Sequence changes in a minibinder against a bacterial transglutaminase-like protein

The target is a bacterial transglutaminase-like domain-containing protein, possibly represented here by a single domain.

Target sequence: MPADSPGSPKKALLATLREQAQARGILTPDAGLSADRVFSLVRDMDYQRASSREPEATIKEWRGTCSGKHYLLKALFEEIGYQVKLVMCPHWFTDENTGGFPDDLKALLAGGPVPDVHTFLMIDTGESWTQVDATWPLWAGPLGLTVNQRFQPGVDMELACEPEEFLEVPAGEDPQKFKERLIKSFCGSNSSTRERFIQEMANWLTRQAPAPDP

Starting binder, 69 residues: MLTEEEKALFREYYREIMGEEFPPFTEEELMQDPGVQAVIKAAANSELKEKSKRKLRAAILRAARFPRS

A model of the two together, with the target as the first chain:
């Protein structure tokens, strides 16, 4: 198979992100696209499933859950020049750690904690590994969710979950297949309950999202 | 840099979570980790002990899995 495609242009995800952010009125035409700005744009996408977890779908639809946002952010940070690892952590949604959740969502915890597998990033900027979590949009902070204000090389962010373990996605492996194996092993028979909880949480945040100006 | 009170708090919480599958680091190595320091400083001003222990566990896990450069 000849793999010779030098000079075949492929639109960079950073360029697509800029165009979409500008079209949405989030980024002014002359604004720079620093690593911090890239983080902030992805962080502030709606927390909701897109049509797929592919980076292009996440940008086009301007939404993603932790997987969609972090698969996109990994690709964007790699275009910037960072080495990036996807890391997954089993964790539990509990009555104690969901104190800000609405009653109808907390009712899903009545049968006990709900297991989940969270996805975040570790980024090597050439100085040190940096823990990055873009899960919750900034506006969600008053709801009691852990939000991160900015990306700074060498300054770890707080995770969106209370992790049981860190499991790095092996190089070359499809991260969604890896995540599905972890969900099966950690969540077991509770996998459908997890799915329901995540979807209802995403629906709740969609209802809470600030309305765009008319 | 941790104060002596903060070091004492770290040792108290670390003793309580040491039944975990954790790592070959010494207490001194962990107390030098910036993430561990940040968690202990916040814990010193918090009445939520169990939440602080869970955050400390997360910081230790991060330090063990991804050594700082």
């Amino acid at each position: 198979m000849p793999a010779d495609s030098p000079g075949s242009p492929k639109k960079a995800l950073l360029a697509t992100l800029r165009e979409q952010a500008q079209a949405r009125g989030i980024l002014t035409p002359d604004a720079g696209l620093s690593a911090d700005r890239v983080f902030s744009l992805v962080r502030d996408m709606d927390y909701q499933r897109a049509s797929s977890r592919e980076p292009e779908a996440t940008i086009k639809e301007w939404r993603g859950t932790c997987s969609g946002k972090h698969y996109l952010l990994k690709a964007l940070f790699e275009e910037i020049g960072y080495q990036v690892k996807l890391v997954m952590c089993p964790h539990w949604f509990t009555d104690e750690n969901t104190g800000g959740f609405p009653d109808d969502l907390k009712a899903l915890l009545a049968g006990g904690p709900v297991p989940d597998v969270h996805t975040f990033l570790m980024i090597d900027t050439g100085e040190s590994w940096t823990q990055v979590d873009a899960t919750w949009p900034l506006w969600a902070g008053p709801l009691g969710l852990t939000v991160n204000q900015r990306f700074q090389p060498g300054v770890d962010m707080e995770l969106a979950c209370e992790p049981e373990e860190f499991l790095e996605v092996p190089a070359g492996e499809d991260p969604q297949k890896f995540k599905e194996r972890l969900i099966k092993s950690f969540c077991g028979s509770n996998s459908s309950t997890r799915e329901r909880f995540i979807q209802e949480m995403a629906n709740w945040l969609t209802r809470q999202a600030p309305a765009p100006d008319p | 840099m941790l104060t002596e009170e903060e070091k004492a708090l770290f040792r108290e919480y670390y003793r309580e979570i040491m039944g975990e599958e954790f790592p070959p680091f010494t207490e001194e190595e962990l107390m030098q980790d910036p993430g561990v320091q940040a968690v202990i400083k916040a814990a010193a001003n918090s009445e939520l002990k169990e939440k602080s222990k869970r955050k400390l566990r997360a910081a230790i896990l991060r330090a063990a899995r991804f050594p700082r450069s």

The site combines nonpolar target residues (V87, M122, W129, P163, F166) with acidic loop residues (D156, E158, E162, E164, E165). The binder meets it with helix 4 and the tail that follows. All structures are computed, and effects on binding are predictions from scoring those interfaces, not measurements. Each candidate is compared with the parent sequence, the best design up to that point. Changed positions always belong to the binder, and the residues they contact to the target.

1. The changes are I to L at position 40, in helix 3 without a lasting target contact, and L to R at position 61, where the helix 4 leucine rests on P163, E165 and F166. The candidate is far inferior by the score. No reliable binding mode emerges. A charge probably suits the leucine's largely nonpolar seat poorly, although neither change is tested alone.

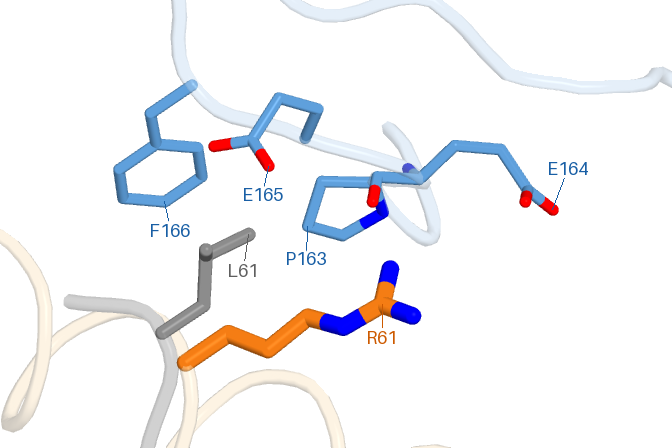
L to R at position 61, overlaid on the parent's pose near target P163 to F166, with the old side chain gray, the new orange and target residues blue. Each close-up shows one of several predicted models, with close polar atoms joined by dashes; some don't hold up in repeat predictions, and the text doesn't count them.

2. This candidate combines D to E at position 33, A to Y at position 63 and S to H at position 69. Only the tail serine has a steady contact, a hydrogen bond to the E127 backbone. By the score the result is superior, and it becomes the parent sequence. H69 hydrogen-bonds to D124, pairs backbones with E127 and lies against both, as well as S128 and W129. Y63 grazes D156, E33 stays unengaged, and binder R68 loses its salt bridge to D156. The imidazole, able both to pack and to hydrogen-bond, may contribute, though its effect is not isolated.

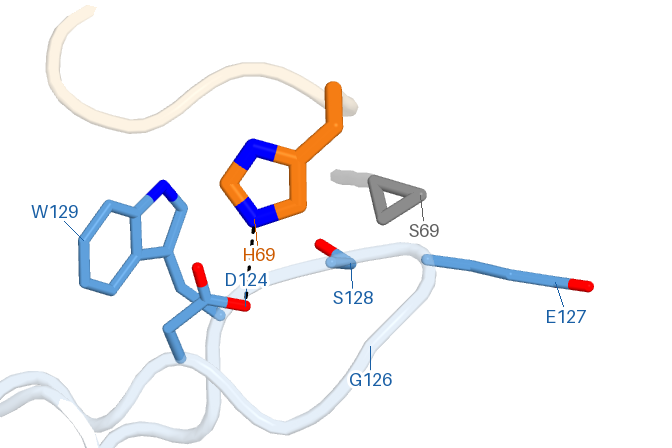
S to H at position 69, beside target D124 and G126 to W129.

3. Three residues lacking steady target contacts change: K to R at position 7, P to G at position 24 and L to D at position 48. The candidate scores as superior, and all three are carried forward. Loop residue D48 sits near the similarly charged E96, while binder R54, K55 and R57 each lose an interaction. These contacts do not explain the gain.

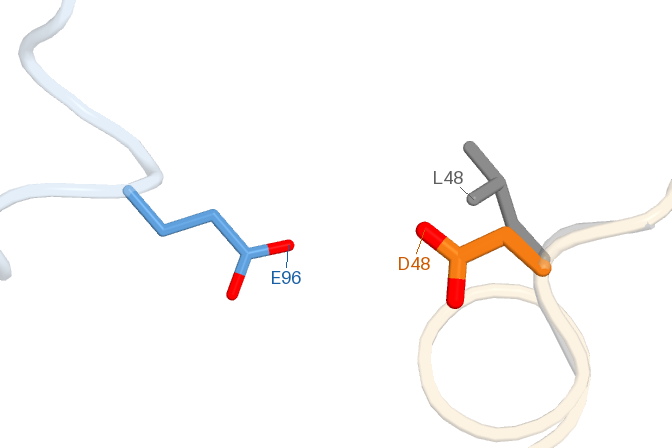
L to D at position 48 near target E96, with the old binder overlaid on the new pose.

4. L to Q at position 61 comes with Y to I at position 63 and P to A at position 67. In the parent sequence, L61 rests on F166, while Y63 and P67 brush D156 and W129, respectively. The score rates the candidate far inferior. It cannot be placed confidently, possibly because polar glutamine replaces leucine poorly against an aromatic ring.

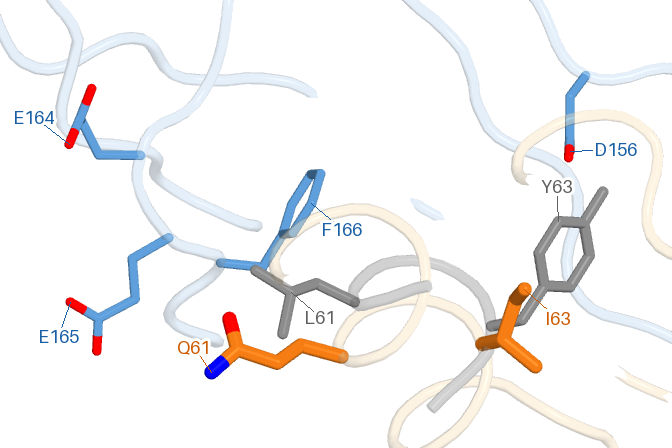
L to Q at position 61 and Y to I at position 63, near target D156 and E164 to F166.

5. The changes are D to E at position 48, near E96; A to L at position 58, against P163; and R to K at position 62, where arginine engages D156, F166 and the W129 backbone. This combination is far inferior by the score. E48 remains near E96, and L58 spreads across P163 to F166. K62 keeps the D156 salt bridge and reaches M122 and Q131, but drops the W129 hydrogen bond. Binder K51 gains a salt bridge as R54 loses its own, suggesting that the helix shifts.

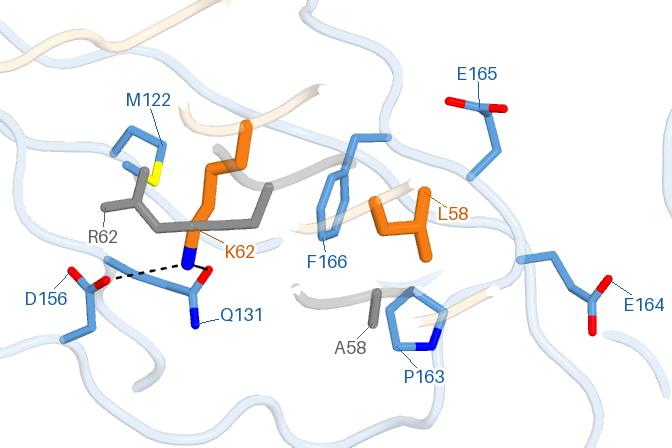
R to K at position 62 and A to L at position 58, with target M122, Q131, D156 and P163 to F166.

6. F to L at position 25 alters an unengaged loop residue, and R to H at position 57 replaces a helix 4 arginine hydrogen-bonded to the E164 backbone. The pair is superior by the score and is retained. H57 lies against E164, while L25 makes no steady contact. Binder R54, L61 and R62 gain packing against E162, P163 and D156, respectively, so the helix may settle more snugly.

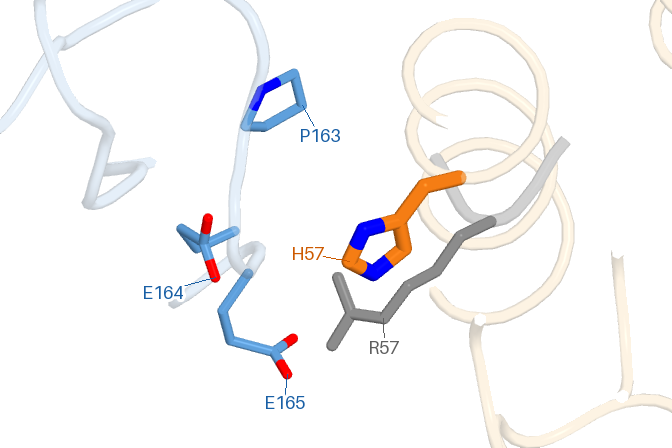
R to H at position 57, beside target P163 to E165.

7. E to K at position 47 and K to L at position 53, both free of steady contacts, accompany H to R at position 57, which rests on E164. The candidate scores as inferior. R57 regains its backbone hydrogen bond in place of packing, and the others remain unengaged. Together with candidate 6, this suggests a preference for the compact ring.

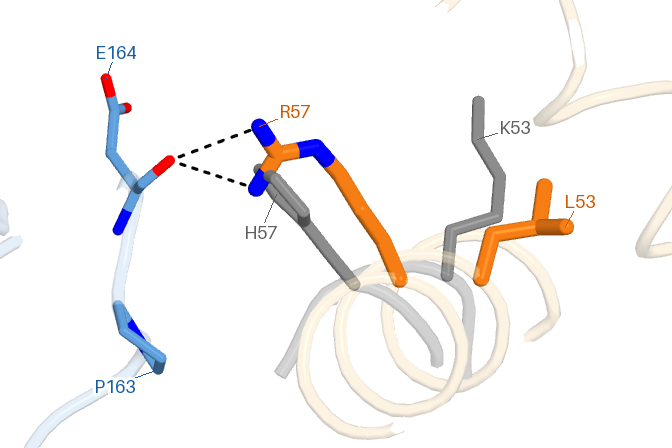
H to R at position 57 and K to L at position 53, with target P163 and E164.

8. The changes are E to P at position 4, unengaged in helix 1; R to Q at position 65, where arginine pairs with E165 and leans on F166; and H to D at position 69, against D124 and E127 to W129. By the score, the candidate is inferior. Q65 hydrogen-bonds to the F166 backbone, D69 only skims E127, and binder R62 and F66 leave F166. Losing a positive charge and adding a negative one probably suits this acidic surface poorly.

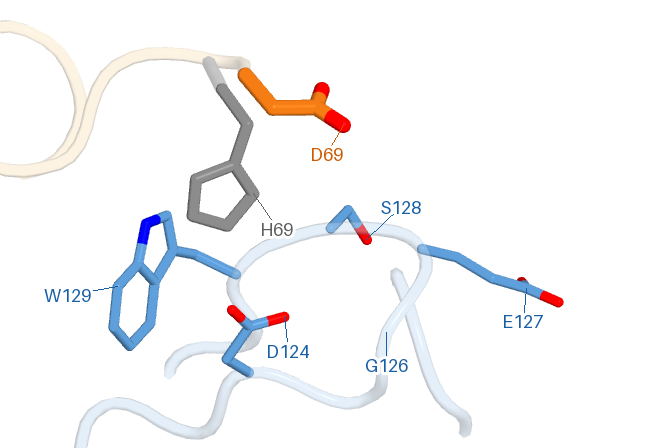
H to D at position 69, beside target D124 and G126 to W129.

9. I to V at position 40 joins A to R at position 58 and H to S at position 69. I40 has no steady partner, A58 touches P163, and H69 covers D124 and E127 to W129. The result is far inferior by the score. R58 contacts E162 and P163 and forms a salt bridge with E158, but S69 holds only the E127 backbone and binder R62 leaves F166. Crowding at 58 or lost tail packing could outweigh the new charge pair.

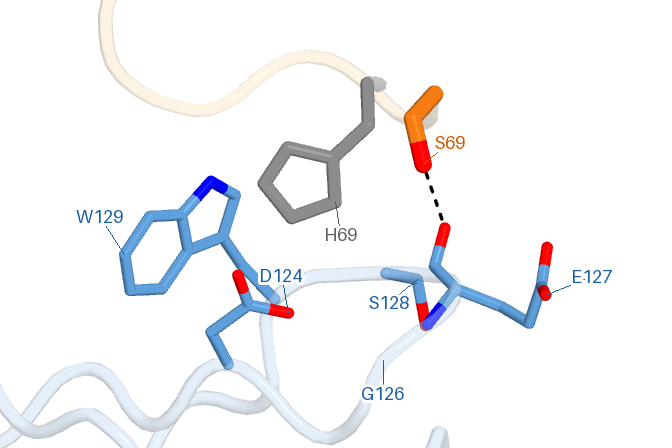
H to S at position 69, beside target D124 and G126 to W129.

10. Helix 4 receives R to E at position 54, K to Y at position 55 and L to M at position 61. Beforehand, R54 forms a salt bridge with E162, K55 grazes E158, and L61 sits on P163, E165 and F166. The candidate scores as far inferior. No dependable complex is modelled; repulsion between binder E54 and target E162 is one plausible cause.

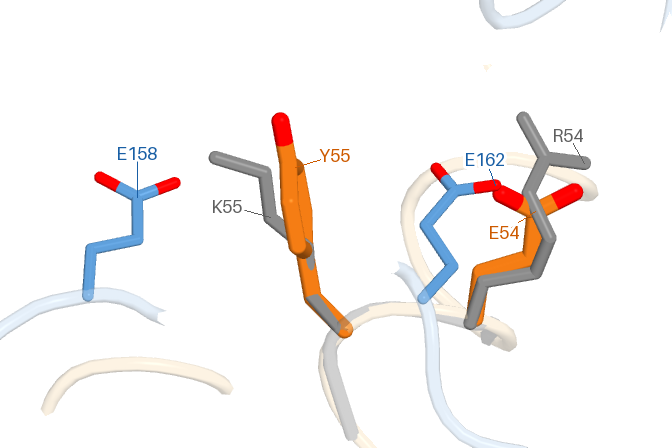
K to Y at position 55 and R to E at position 54, overlaid on the parent's pose near target E158 and E162.

11. The changes are R to T at position 54, paired with E162; R to Y at position 62, contacting M122, W129, D156 and F166; and P to D at position 67, brushing W129. The score marks this candidate far inferior. Its placement is uncertain. Removing two arginines and adding an aspartate likely erodes charge complementarity.

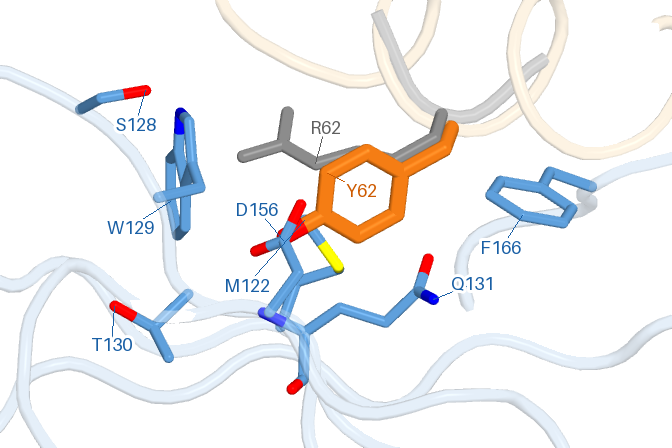
R to Y at position 62, overlaid on the parent's pose near target M122, W129, D156 and F166.

12. L to F at position 61 is paired with R to Q at position 65. Both old residues contact E165 and F166, and the leucine also P163. The pair is far inferior by the score. Each replacement merely grazes F166, and binder H57 and F66 lose packing. The larger ring may hold the helix away just as the E165 salt bridge disappears.

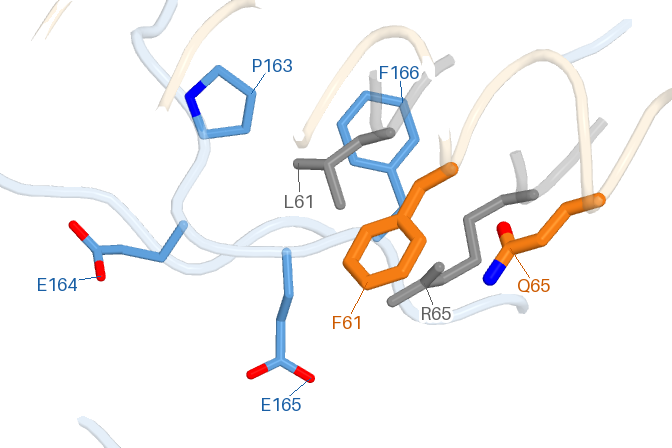
L to F at position 61 and R to Q at position 65, beside target P163 to F166.

13. This candidate carries L to V at position 61, seated on P163, E165 and F166, and P to L at position 67, lightly touching W129. It is far inferior by the score. Modelling finds no convincing arrangement. Valine is shorter and less suited to helices than leucine, though the tail change may also matter.

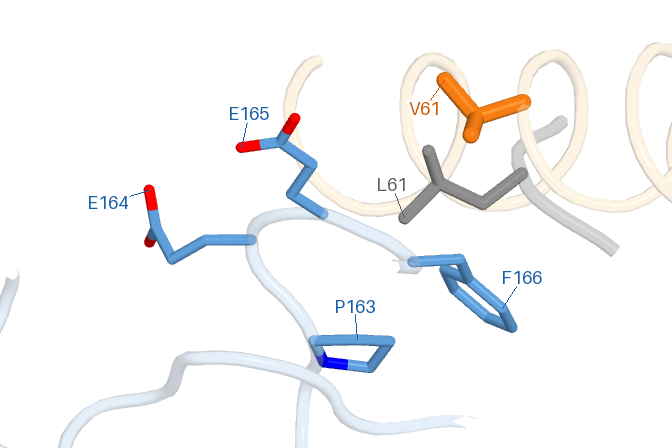
L to V at position 61, beside target P163 to F166.

14. A to P at position 58, against P163, accompanies R to L at position 68, which skims E127 and S128. The score is far inferior to that of the parent sequence. P58 still meets P163 and L68 brushes S128. Binder H57 gains a hydrogen bond, but R54, R62 and H69 each lose an interaction, perhaps because proline distorts helix 4.

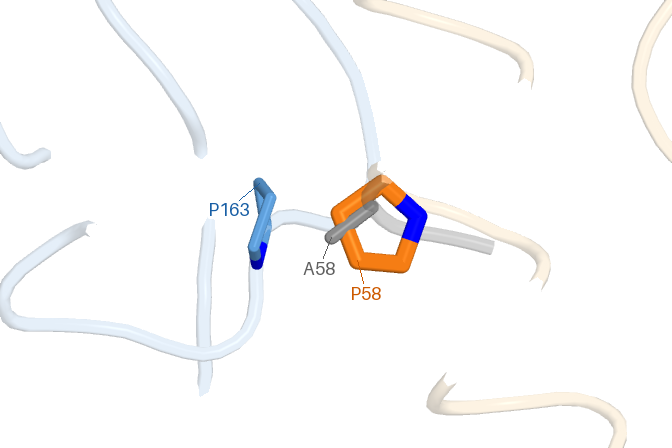
A to P at position 58, beside target P163.

15. The changes are Y to G at position 63, grazing D156, and F to M at position 66, nestled just beyond the helix among V87, M122, W129 and F166. The candidate scores as far inferior. It has no trustworthy placement. Glycine may loosen the helix, and methionine may cover the nonpolar patch less well than a ring.

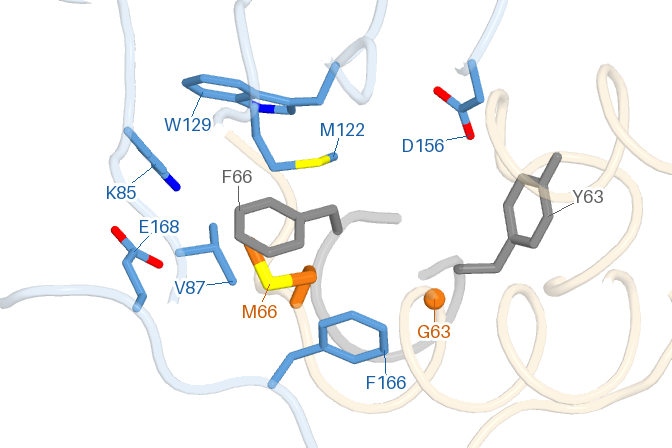
F to M at position 66 and Y to G at position 63, near target V87, M122, W129, D156 and F166.

16. R to N at position 62, R to K at position 65 and H to N at position 69 replace partners of D156, E165 and D124, respectively. By the score, the candidate is far inferior. N62 contacts M122, Q131 and F166, and K65 rests on F166, but neither forms a salt bridge, and N69 disengages. Binder R68 takes up D156 and W129, apparently too little to offset these losses and reduced packing by H57 and L61.

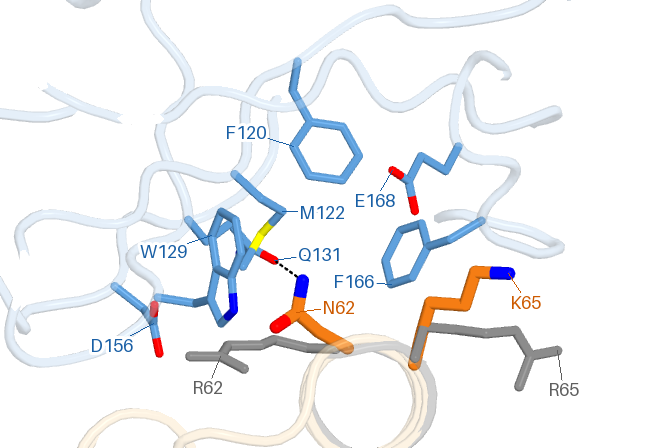
R to N at position 62 and R to K at position 65, near target M122, Q131, D156 and F166.

The best design is candidate 6, which also carries the changes from candidates 2 and 3. It is far superior to the start by the score, and its interface is predicted with confidence.

Final sequence: MLTEEERALFREYYREIMGEEFPGLTEEELMQEPGVQAVIKAAANSEDKEKSKRKLHAAILRYARFPRH

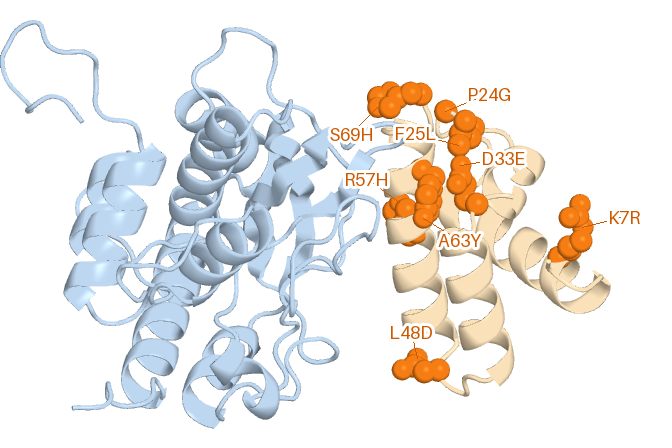
The final complex, with the target pale blue, the binder pale orange and side chains differing from the start as orange spheres.

The predictions favor a nonpolar center flanked by positive charge. Binder L61 and F66 cover the surface around target F166, while arginines at 54, 62 and 65 pair with target E162, D156 and E165. They also favor a small alanine at 58 against P163, and histidines at 57 and 69 against E164 and the D124 to W129 turn. Because changes came in groups, each preference is an inference. The predictions argue against replacing leucine at 61, even with another hydrophobic residue, placing bulk or proline at 58, removing the salt-bridging arginines, or giving up the rings at 66 and 69.